Student: The site on this target, a RelE/ParE family toxin from a Xanthomonadaceae toxin-antitoxin system, includes a tryptophan on a strand, near a loop and a helix bearing charged side chains. The binder is an antibody Fv.

The target is: MKPAHWRPLARSDAEEAAAWYGEQGGPALELAFADALESATKTIARHPAIGSSRHAALLKLQDMRFWPLKGFPYLIFYVERETHVDLWRVLHAQRDIPAWMQESM

The starting design is: VH: QITLKESGPTLVKPTQTLTLTCTFSGFSMSTFGTVLSWIRQPPGKALEWLASILWRDTKYYNPSLKSRLTVTKDTSKNQVVLTMTNMDPVDTATYYCAREENISYAYWGQGTLVTVSS VL: DIQMTQSPSSLSTSVGDRVTITCRASQDIKDDLAWYQQKPGKAPKLLIYDAKKLQSGVASRFSGSGSGTDFTFTISSLQPEDVATYFCQQTYDTPSTFGQGTKLEIK

A model of the two together, with the target as the first chain:
């Protein structure tokens, strides 16, 4: 197990998504999103190599992986470090990952 | 709809190598995020995790047994194989394969008892 | 390795009684604890995950509570079919480790 460390942009991504679901479906839907995020984060911490790295070639020099939130169209993007995992982004799956990731990183 | 079943020898002599096969249906090892594990239970004792294999072939082993364990998969046959070398009577146990859901073992095979004796 | 200590080791009580089983971790494992039921000659069955979340298809008389190092499993009203061994598992760190179990019997 490698504990998850939230980078500021990932935390902001998660808070914005949760707030949006709260506006759309009320407190119950916001809580469901938070629960899905927590569950996905635990899975990443327990199994750092579980995520897909299919976008890694486009990101160069980083072994970035992603893992989905169950029941929501969001992905957690992360990098495995020696003692922890860095959570970099929480993004909607429909976005253009190569262009957007290059601009943000 | 998800099923798992362990198969292999039920009697092994000390120093021999044990090979167990988990055959499963209702999912594939190529399915994104699949984690399959081997767990054993000596008679009357606690369960002990042995090894896990992920959908992209990453493998984890119990550190206390790592030198003796190998796990592999054959995605086309829906099988995962555990090999454990240098068997000893203390390795007598029921061996299970199990699939994770929410980092807990939601699906189990029936188990197979392996006895190690002369 | 994280040690999981269960108590009691066995328990005998009556149908309809409330049953409480405890599990203690040797270090903080947050909420990363599962509870299983195992009947003789059968594979374990997952009842509770993440300390308190009920697995799909599991009766609501089963519940879990606690966090950190001390966890409790409860059967609110014991039924005849609940005769089994119950054990916890920490899912926090590798190697994942299990309690030795509590054998539950009916008087």
């Amino acid at each position: 197990m490698k504990p998850a460390h939230w980078r500021p942009l990932a935390r902001s991504d998660a808070e914005e998504a949760a707030a949006w679901y709260g506006e759309q479906g009320g407190p119950a839907l916001e809580l469901a999103f938070a629960d899905a995020l927590e569950s996905a984060t635990k899975t990443i911490a327990r199994h750092p190599a579980i995520g897909s790295s299919r976008h890694a070639a486009l990101l160069k020099l980083q072994d970035m992986r992603f893992w989905p939130l169950k029941g929501f169209p969001y992905l957690i993007f992360y990098v495995e470090r020696e003692t922890h995992v860095d959570l970099w982004r929480v993004l909607h799956a429909q976005r253009d990952i190569p262009a957007w990731m290059q601009e943000s990183m | 709809q998800i099923t798992l079943k362990e198969s292999g020898p039920t009697l092994v002599k000390p120093t021999q190598t044990l090979t167990l096969t988990c055959t499963f249906s209702g999912f594939s090892m190529s399915t994104f995020g699949t984690v399959l594990s081997w767990i054993r239970q000596p008679p009357g004792k606690a369960l002990e995790w042995l090894a896990s294999i992920l959908w992209r072939d990453t493998k984890y082993y119990n550190p206390s047994l790592k030198s003796r364990l190998t796990v592999t998969k054959d995605t086309s046959k829906n099988q995962v194989v555990l090999t454990m070398t240098n068997m000893d009577p203390v390795d007598t146990a029921t061996y299970y394969c199990a699939r994770e859901e929410n980092i807990s073992y939601a699906y189990w095979g029936q188990g197979t008892l392996v006895t190690v004796s002369s | 390795d994280i040690q999981m200590t269960q108590s009691p080791s066995s328990l005998s009580t009556s149908v309809g009684d409330r049953v409480t089983i405890t599990c203690r971790a040797s270090q903080d494992i947050k909420d990363d604890l599962a509870w299983y039921q195992q009947k003789p000659g059968k594979a374990p069955k997952l009842l509770i995950y993440d300390a308190k979340k009920l697995q799909s298809g599991v009766a609501s008389r089963f519940s879990g509570s606690g966090s950190g190092t001390d966890f409790t499993f409860t059967i609110s009203s014991l039924q005849p079919e609940d005769v089994a061994t119950y054990f916890c598992q920490q899912t926090y760190d590798t190697p994942s480790t299990f309690g030795q179990g509590t054998k539950l019997e009916i008087k």

How should I read the comparisons?

Tutor: Every structure and binding outcome here comes from prediction, and none from measurement. Each round tests a mutation against the baseline, the best design so far. Numbering runs sequentially along each chain, without an antibody scheme. Binder residues are marked heavy or light, and the rest belong to the target.

Student: If the binder carries heavy R56N, does its binding get stronger?

Tutor: Yes, it is predicted to get much stronger. The arginine in CDR-H2 only grazes target Gly51, whereas asparagine hydrogen-bonds to the backbone of Ala49. Heavy Leu54 loses its contact with Ala49, but a short polar side chain that meets the loop's backbone seems to be worth far more. This variant becomes the baseline.

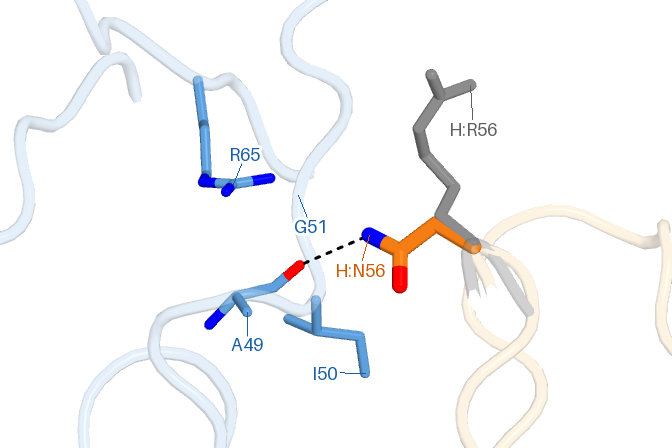
Heavy R56N is shown with the old side chain in gray, the new one in orange, and target Ala49, Ile50, Gly51 and Arg65 in blue. In every panel, a dashed line is a polar contact in that particular model; the text follows the consensus of the predictions, so the two can differ.

Student: What is the binding consequence of light D93E?

Tutor: None, by prediction. The aspartate in CDR-L3 rests against target Met1 and hydrogen-bonds to its backbone. The longer glutamate keeps the contact without the bond, which suggests that the bond adds little. The baseline keeps aspartate.

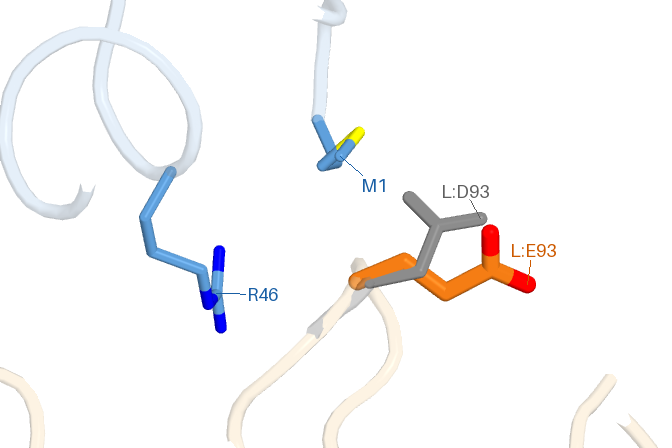
Light D93E is shown with target Met1 and Arg46.

Student: Would heavy W55K tighten or loosen the grip on the target?

Tutor: Loosen it greatly, in the model. This CDR-H2 tryptophan lies against Ile50 and Ser52 and hydrogen-bonds to the Ile50 backbone. Lysine finds no lasting contact, probably because a flexible charged chain cannot replace a broad ring. Elsewhere, heavy Leu54 regains Ala49, while target Lys42 loses its salt bridge to light Asp31 and its packing with light Asp50.

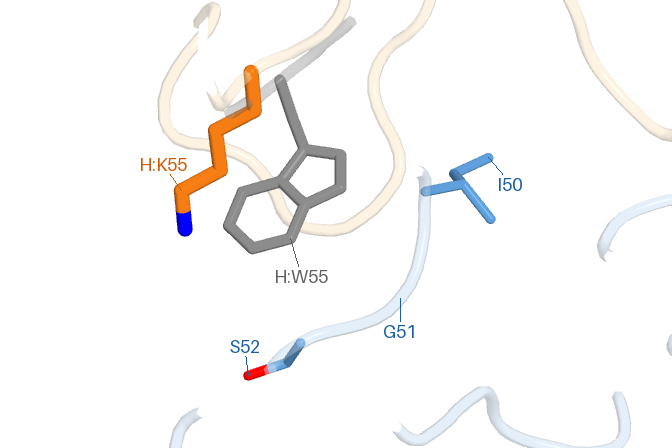
Heavy W55K is shown with target Ile50, Gly51 and Ser52.

Student: Does light D31W make binding stronger?

Tutor: No, it is predicted to weaken instead. The CDR-L1 aspartate sits near the like charge of Glu38 but forms a salt bridge with Lys42. Tryptophan merely brushes both, and light Asp50 stops packing against Lys42. Losing the attraction apparently costs more than relieving the repulsion saves.

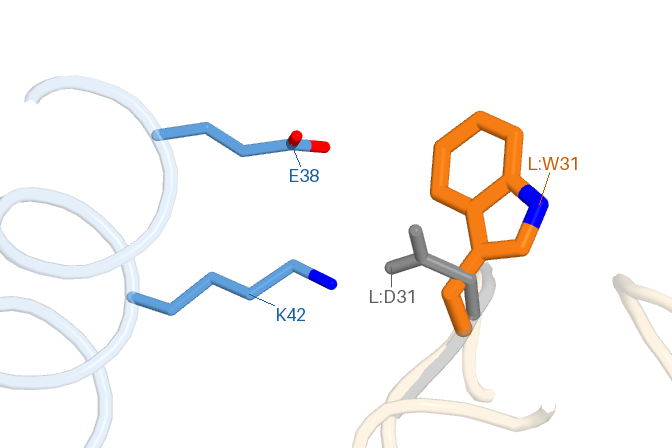
Light D31W is shown with target Glu38 and Lys42.

Student: How would you sum up the effect of heavy F32Y?

Tutor: Essentially no predicted change. The CDR-H1 phenylalanine nestles against Gly51, Ser52, Phe66, Trp67 and Pro68. Tyrosine keeps those contacts and adds hydrogen bonds to the Ser52 and Phe66 backbones, while heavy Trp55 loses its packing against Ile50. That loss, or the cost of stripping water from the hydroxyl, may cancel the gain. The baseline is unchanged.

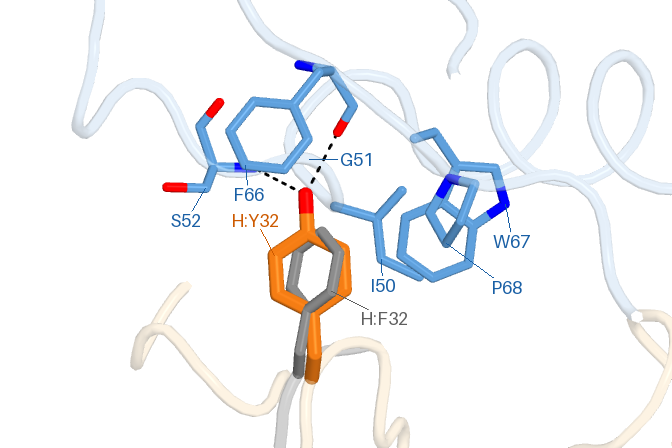
Heavy F32Y is shown with target Gly51, Ser52, Phe66, Trp67 and Pro68.

Student: Does light T94I tighten or loosen the hold?

Tutor: It loosens the predicted hold. The threonine in CDR-L3 hydrogen-bonds to Arg46 on the target's helix. Isoleucine is similarly branched but has no hydroxyl, and it hardly meets the arginine. The polar group is probably what counts here.

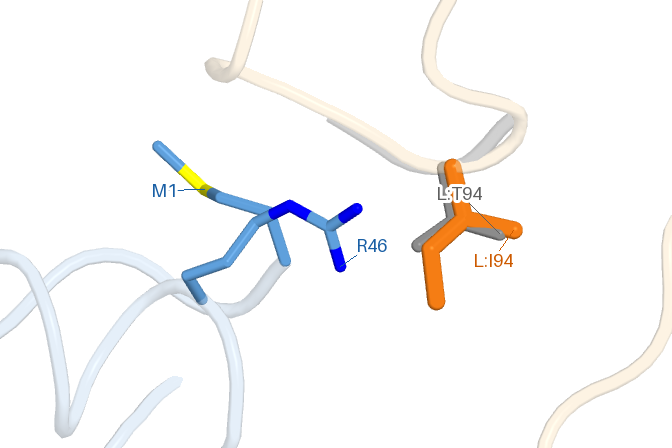
Light T94I is shown with target Met1 and Arg46.

Student: With heavy T58V, would binding get stronger?

Tutor: No, it is expected to stay about the same. Threonine and valine both sit against Ala49 from CDR-H2. They are close in shape, so this threonine, unlike light Thr94, seems not to need its hydroxyl. The mutation is not carried forward.

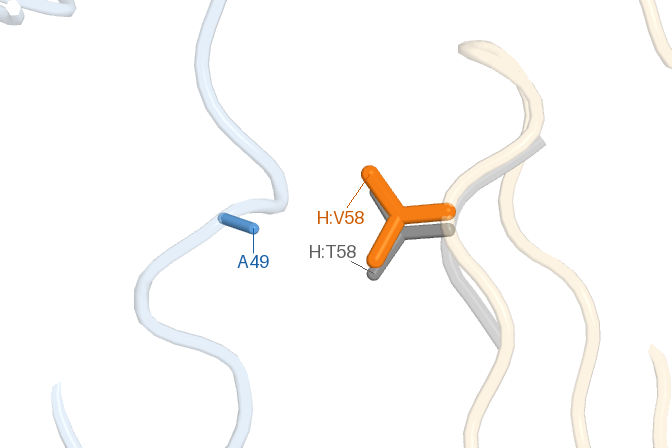
Heavy T58V is shown with target Ala49.

Student: What word describes the consequence of heavy G33W?

Tutor: Decline, and the predicted drop is steep. The CDR-H1 glycine lies just within reach of Ile50 and Trp67. With tryptophan, the model cannot place the binder reliably, so there are no new contacts to interpret. There may be no room for the ring, or the loop may need glycine's backbone freedom.

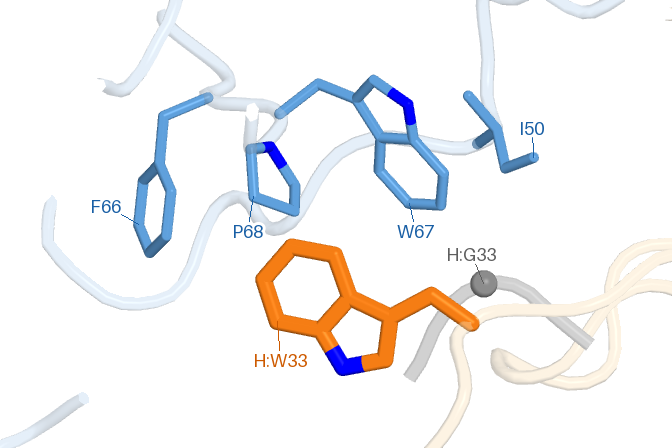
Heavy G33W is shown with target Ile50, Phe66, Trp67 and Pro68.

Student: Is the grip tighter or looser with light T91G?

Tutor: Looser, as computed. This CDR-L3 residue hydrogen-bonds to Arg46 through its own backbone, and glycine does so too. The visible loss is indirect, as light Asp50 no longer packs against Lys42. Perhaps the threonine side chain steadies the neighbouring loops.

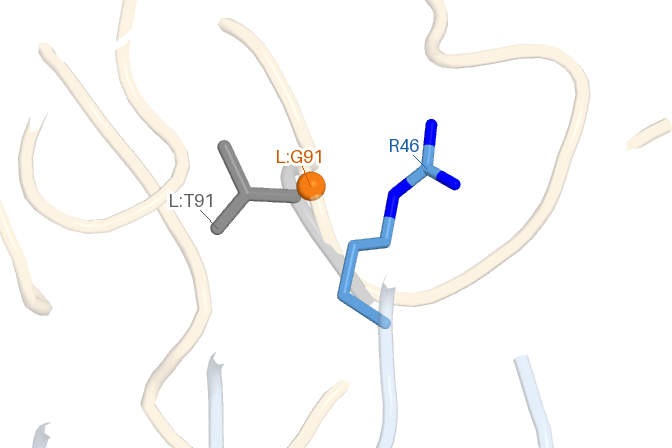
Light T91G is shown with target Arg46.

Student: If the binder carries heavy W55H, does it bind more strongly?

Tutor: No, predicted binding weakens. Histidine still leans on Ile50, but the backbone hydrogen bond and the Ser52 contact disappear, and heavy Phe32 loses touch with Phe66. The penalty is milder than with lysine, which suggests that a small ring does part of tryptophan's job.

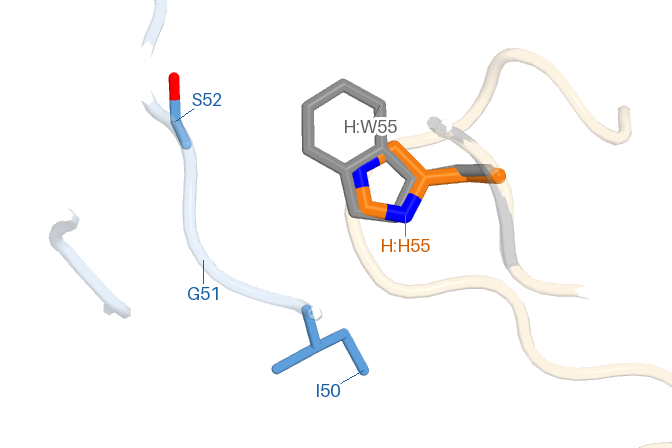
Heavy W55H is shown with target Ile50, Gly51 and Ser52.

Student: What effect does light Y92L have?

Tutor: None to speak of, in the prediction. Tyrosine and leucine both lie against Met1 from CDR-L3, so an aliphatic surface appears to serve about as well as an aromatic one. Tyrosine stays in the baseline.

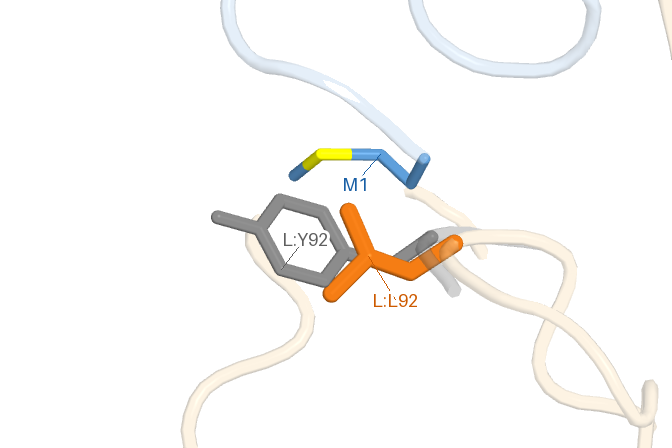
Light Y92L is shown with target Met1.

Student: Would heavy L54V tighten or loosen the grip?

Tutor: Loosen it sharply, according to the model. Leucine in CDR-H2 touches Ile50, and so does the shorter valine. The contacts do not explain a loss this large.

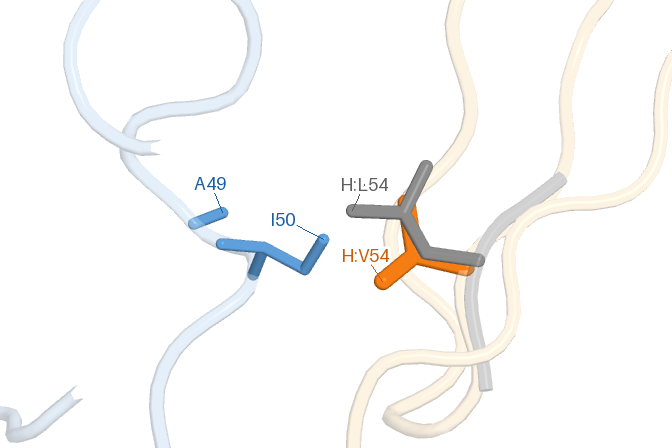
Heavy L54V is shown with target Ala49 and Ile50.

Student: Does binding get stronger with heavy F32M?

Tutor: Yes, it is predicted to strengthen. Methionine keeps the ring's contacts with Ser52, Phe66, Trp67 and Pro68, though Gly51 drops out in this comparison. It gains no new partner, so the benefit may come from a long, flexible nonpolar chain fitting that surface more closely. It joins heavy Asn56 in the baseline.

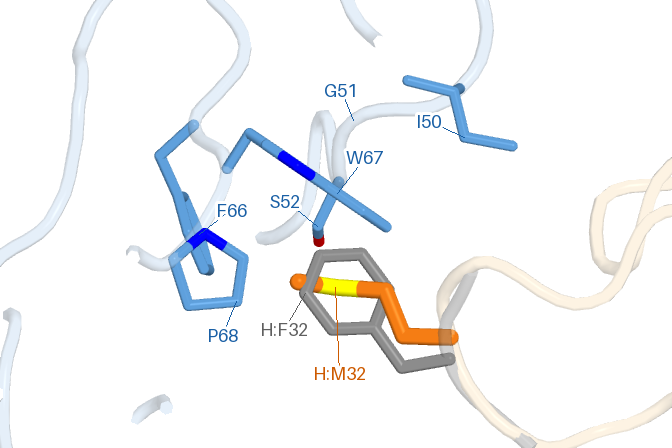
Heavy F32M is shown with target Gly51, Ser52, Phe66, Trp67 and Pro68.

Student: What is the consequence of heavy Y105F?

Tutor: None, as modelled. Neither residue keeps up a contact with the target from this CDR-H3 position, so removing the hydroxyl plausibly changes little. The baseline stands.

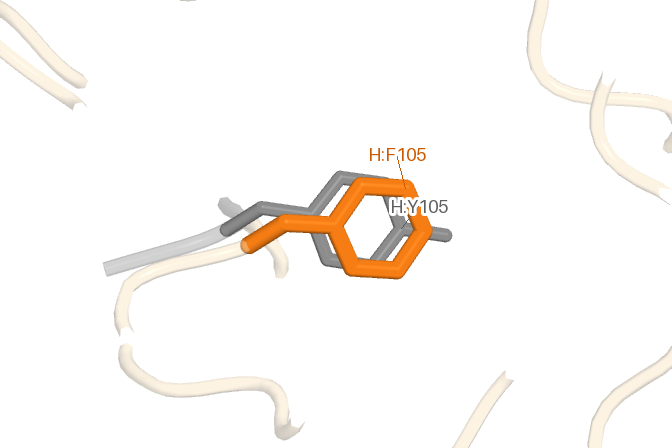
Heavy Y105F is shown with no target residue close enough to draw.

Student: Does heavy Y60E tighten or loosen the hold?

Tutor: It tightens the predicted hold. The CDR-H2 tyrosine only skims Ala49, while glutamate forms a salt bridge with Arg46 and a hydrogen bond with His47. Light Thr91 gives up its backbone bond to Arg46, but a charged partner for the arginine seems to more than compensate. The baseline takes this mutation too.

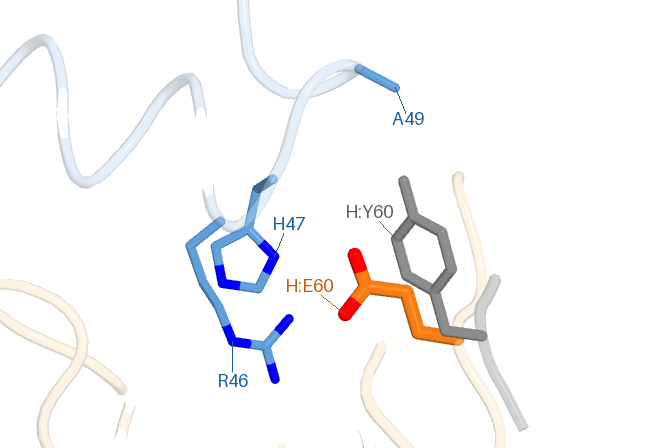
Heavy Y60E is shown with target Arg46, His47 and Ala49.

Student: Would heavy N56P make binding stronger?

Tutor: No, it is expected to weaken. Asparagine's hydrogen bond to the Ala49 backbone goes, leaving proline in only glancing contact. Proline cannot donate a hydrogen bond and also constrains the loop, either of which may matter. Heavy Leu54 settles against Ala49 again, evidently without making up the loss.

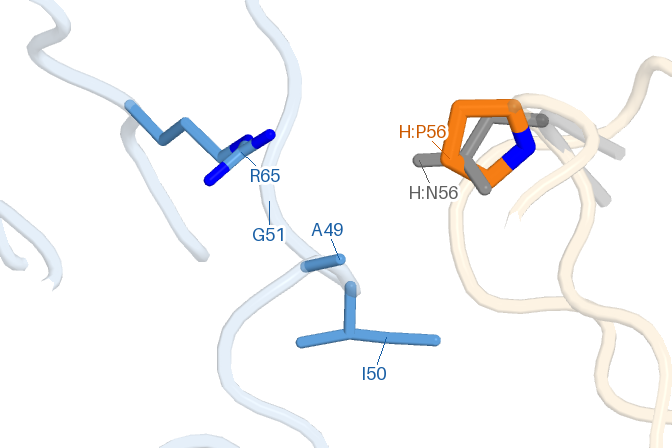
Heavy N56P is shown with target Ala49, Ile50, Gly51 and Arg65.

Student: Which word fits the effect of heavy M32I?

Tutor: Decline, by prediction. In the current baseline, methionine spans Gly51, Ser52, Phe66, Trp67 and Pro68, whereas isoleucine retains only Trp67. Being nonpolar is apparently not enough. Isoleucine branches near the backbone and probably lacks the reach of methionine, phenylalanine or tyrosine.

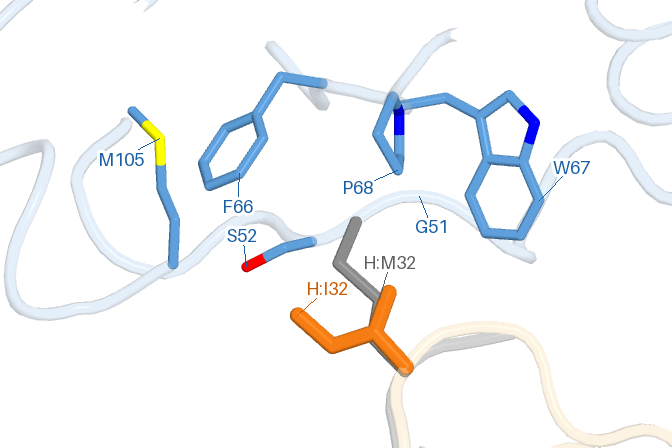
Heavy M32I is shown with target Gly51, Ser52, Phe66, Trp67 and Pro68.

Student: Which design ranks best overall?

Tutor: The one carrying heavy R56N + F32M + Y60E. It is predicted to bind far better than the start, and its interface is modelled with confidence.

Its sequence is: VH: QITLKESGPTLVKPTQTLTLTCTFSGFSMSTMGTVLSWIRQPPGKALEWLASILWNDTKEYNPSLKSRLTVTKDTSKNQVVLTMTNMDPVDTATYYCAREENISYAYWGQGTLVTVSS VL: DIQMTQSPSSLSTSVGDRVTITCRASQDIKDDLAWYQQKPGKAPKLLIYDAKKLQSGVASRFSGSGSGTDFTFTISSLQPEDVATYFCQQTYDTPSTFGQGTKLEIK

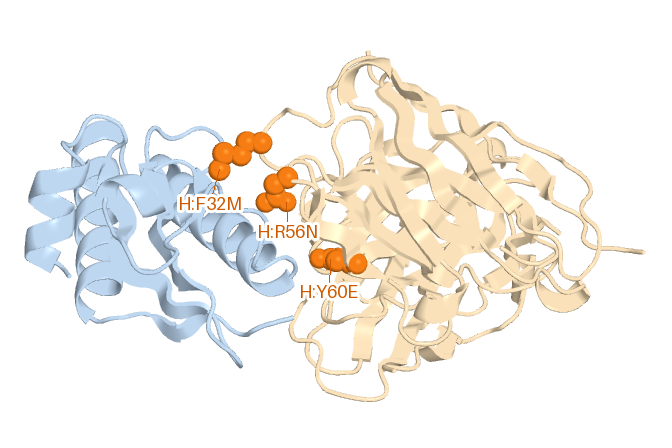
The whole final complex is shown with the target in pale blue, the binder in pale orange, and the side chains of heavy R56N + F32M + Y60E as orange spheres.

Student: So what does this target want from a binder?

Tutor: Around target Trp67, the predictions favor a long, largely nonpolar side chain at heavy position 32, with methionine ahead of phenylalanine and tyrosine. Along the loop from Ala49 to Ser52, they favor packing by heavy Leu54 and heavy Trp55, plus hydrogen bonds to the target backbone from that tryptophan and heavy Asn56.

For the basic helix, they favor acidic and polar partners. Light Asp31, Asp32 and Asp50 pair with target Lys42, while heavy Glu60 and light Thr94 engage target Arg46. Heavy Glu60 and Glu100 also hydrogen-bond to the adjacent target His47. Some of these binder positions are never varied, so their importance is inferred from contacts alone.

Heavy positions 58 and 105 and light positions 92 and 93 tolerate the substitutions tried, without gain. The predictions argue against shorter, branched replacements at heavy 32 or 54, lysine or histidine at heavy 55, tryptophan at heavy 33, proline at heavy 56 and glycine at light 91. They also disfavor trading the polar partners of target Lys42 and Arg46 for hydrophobic ones.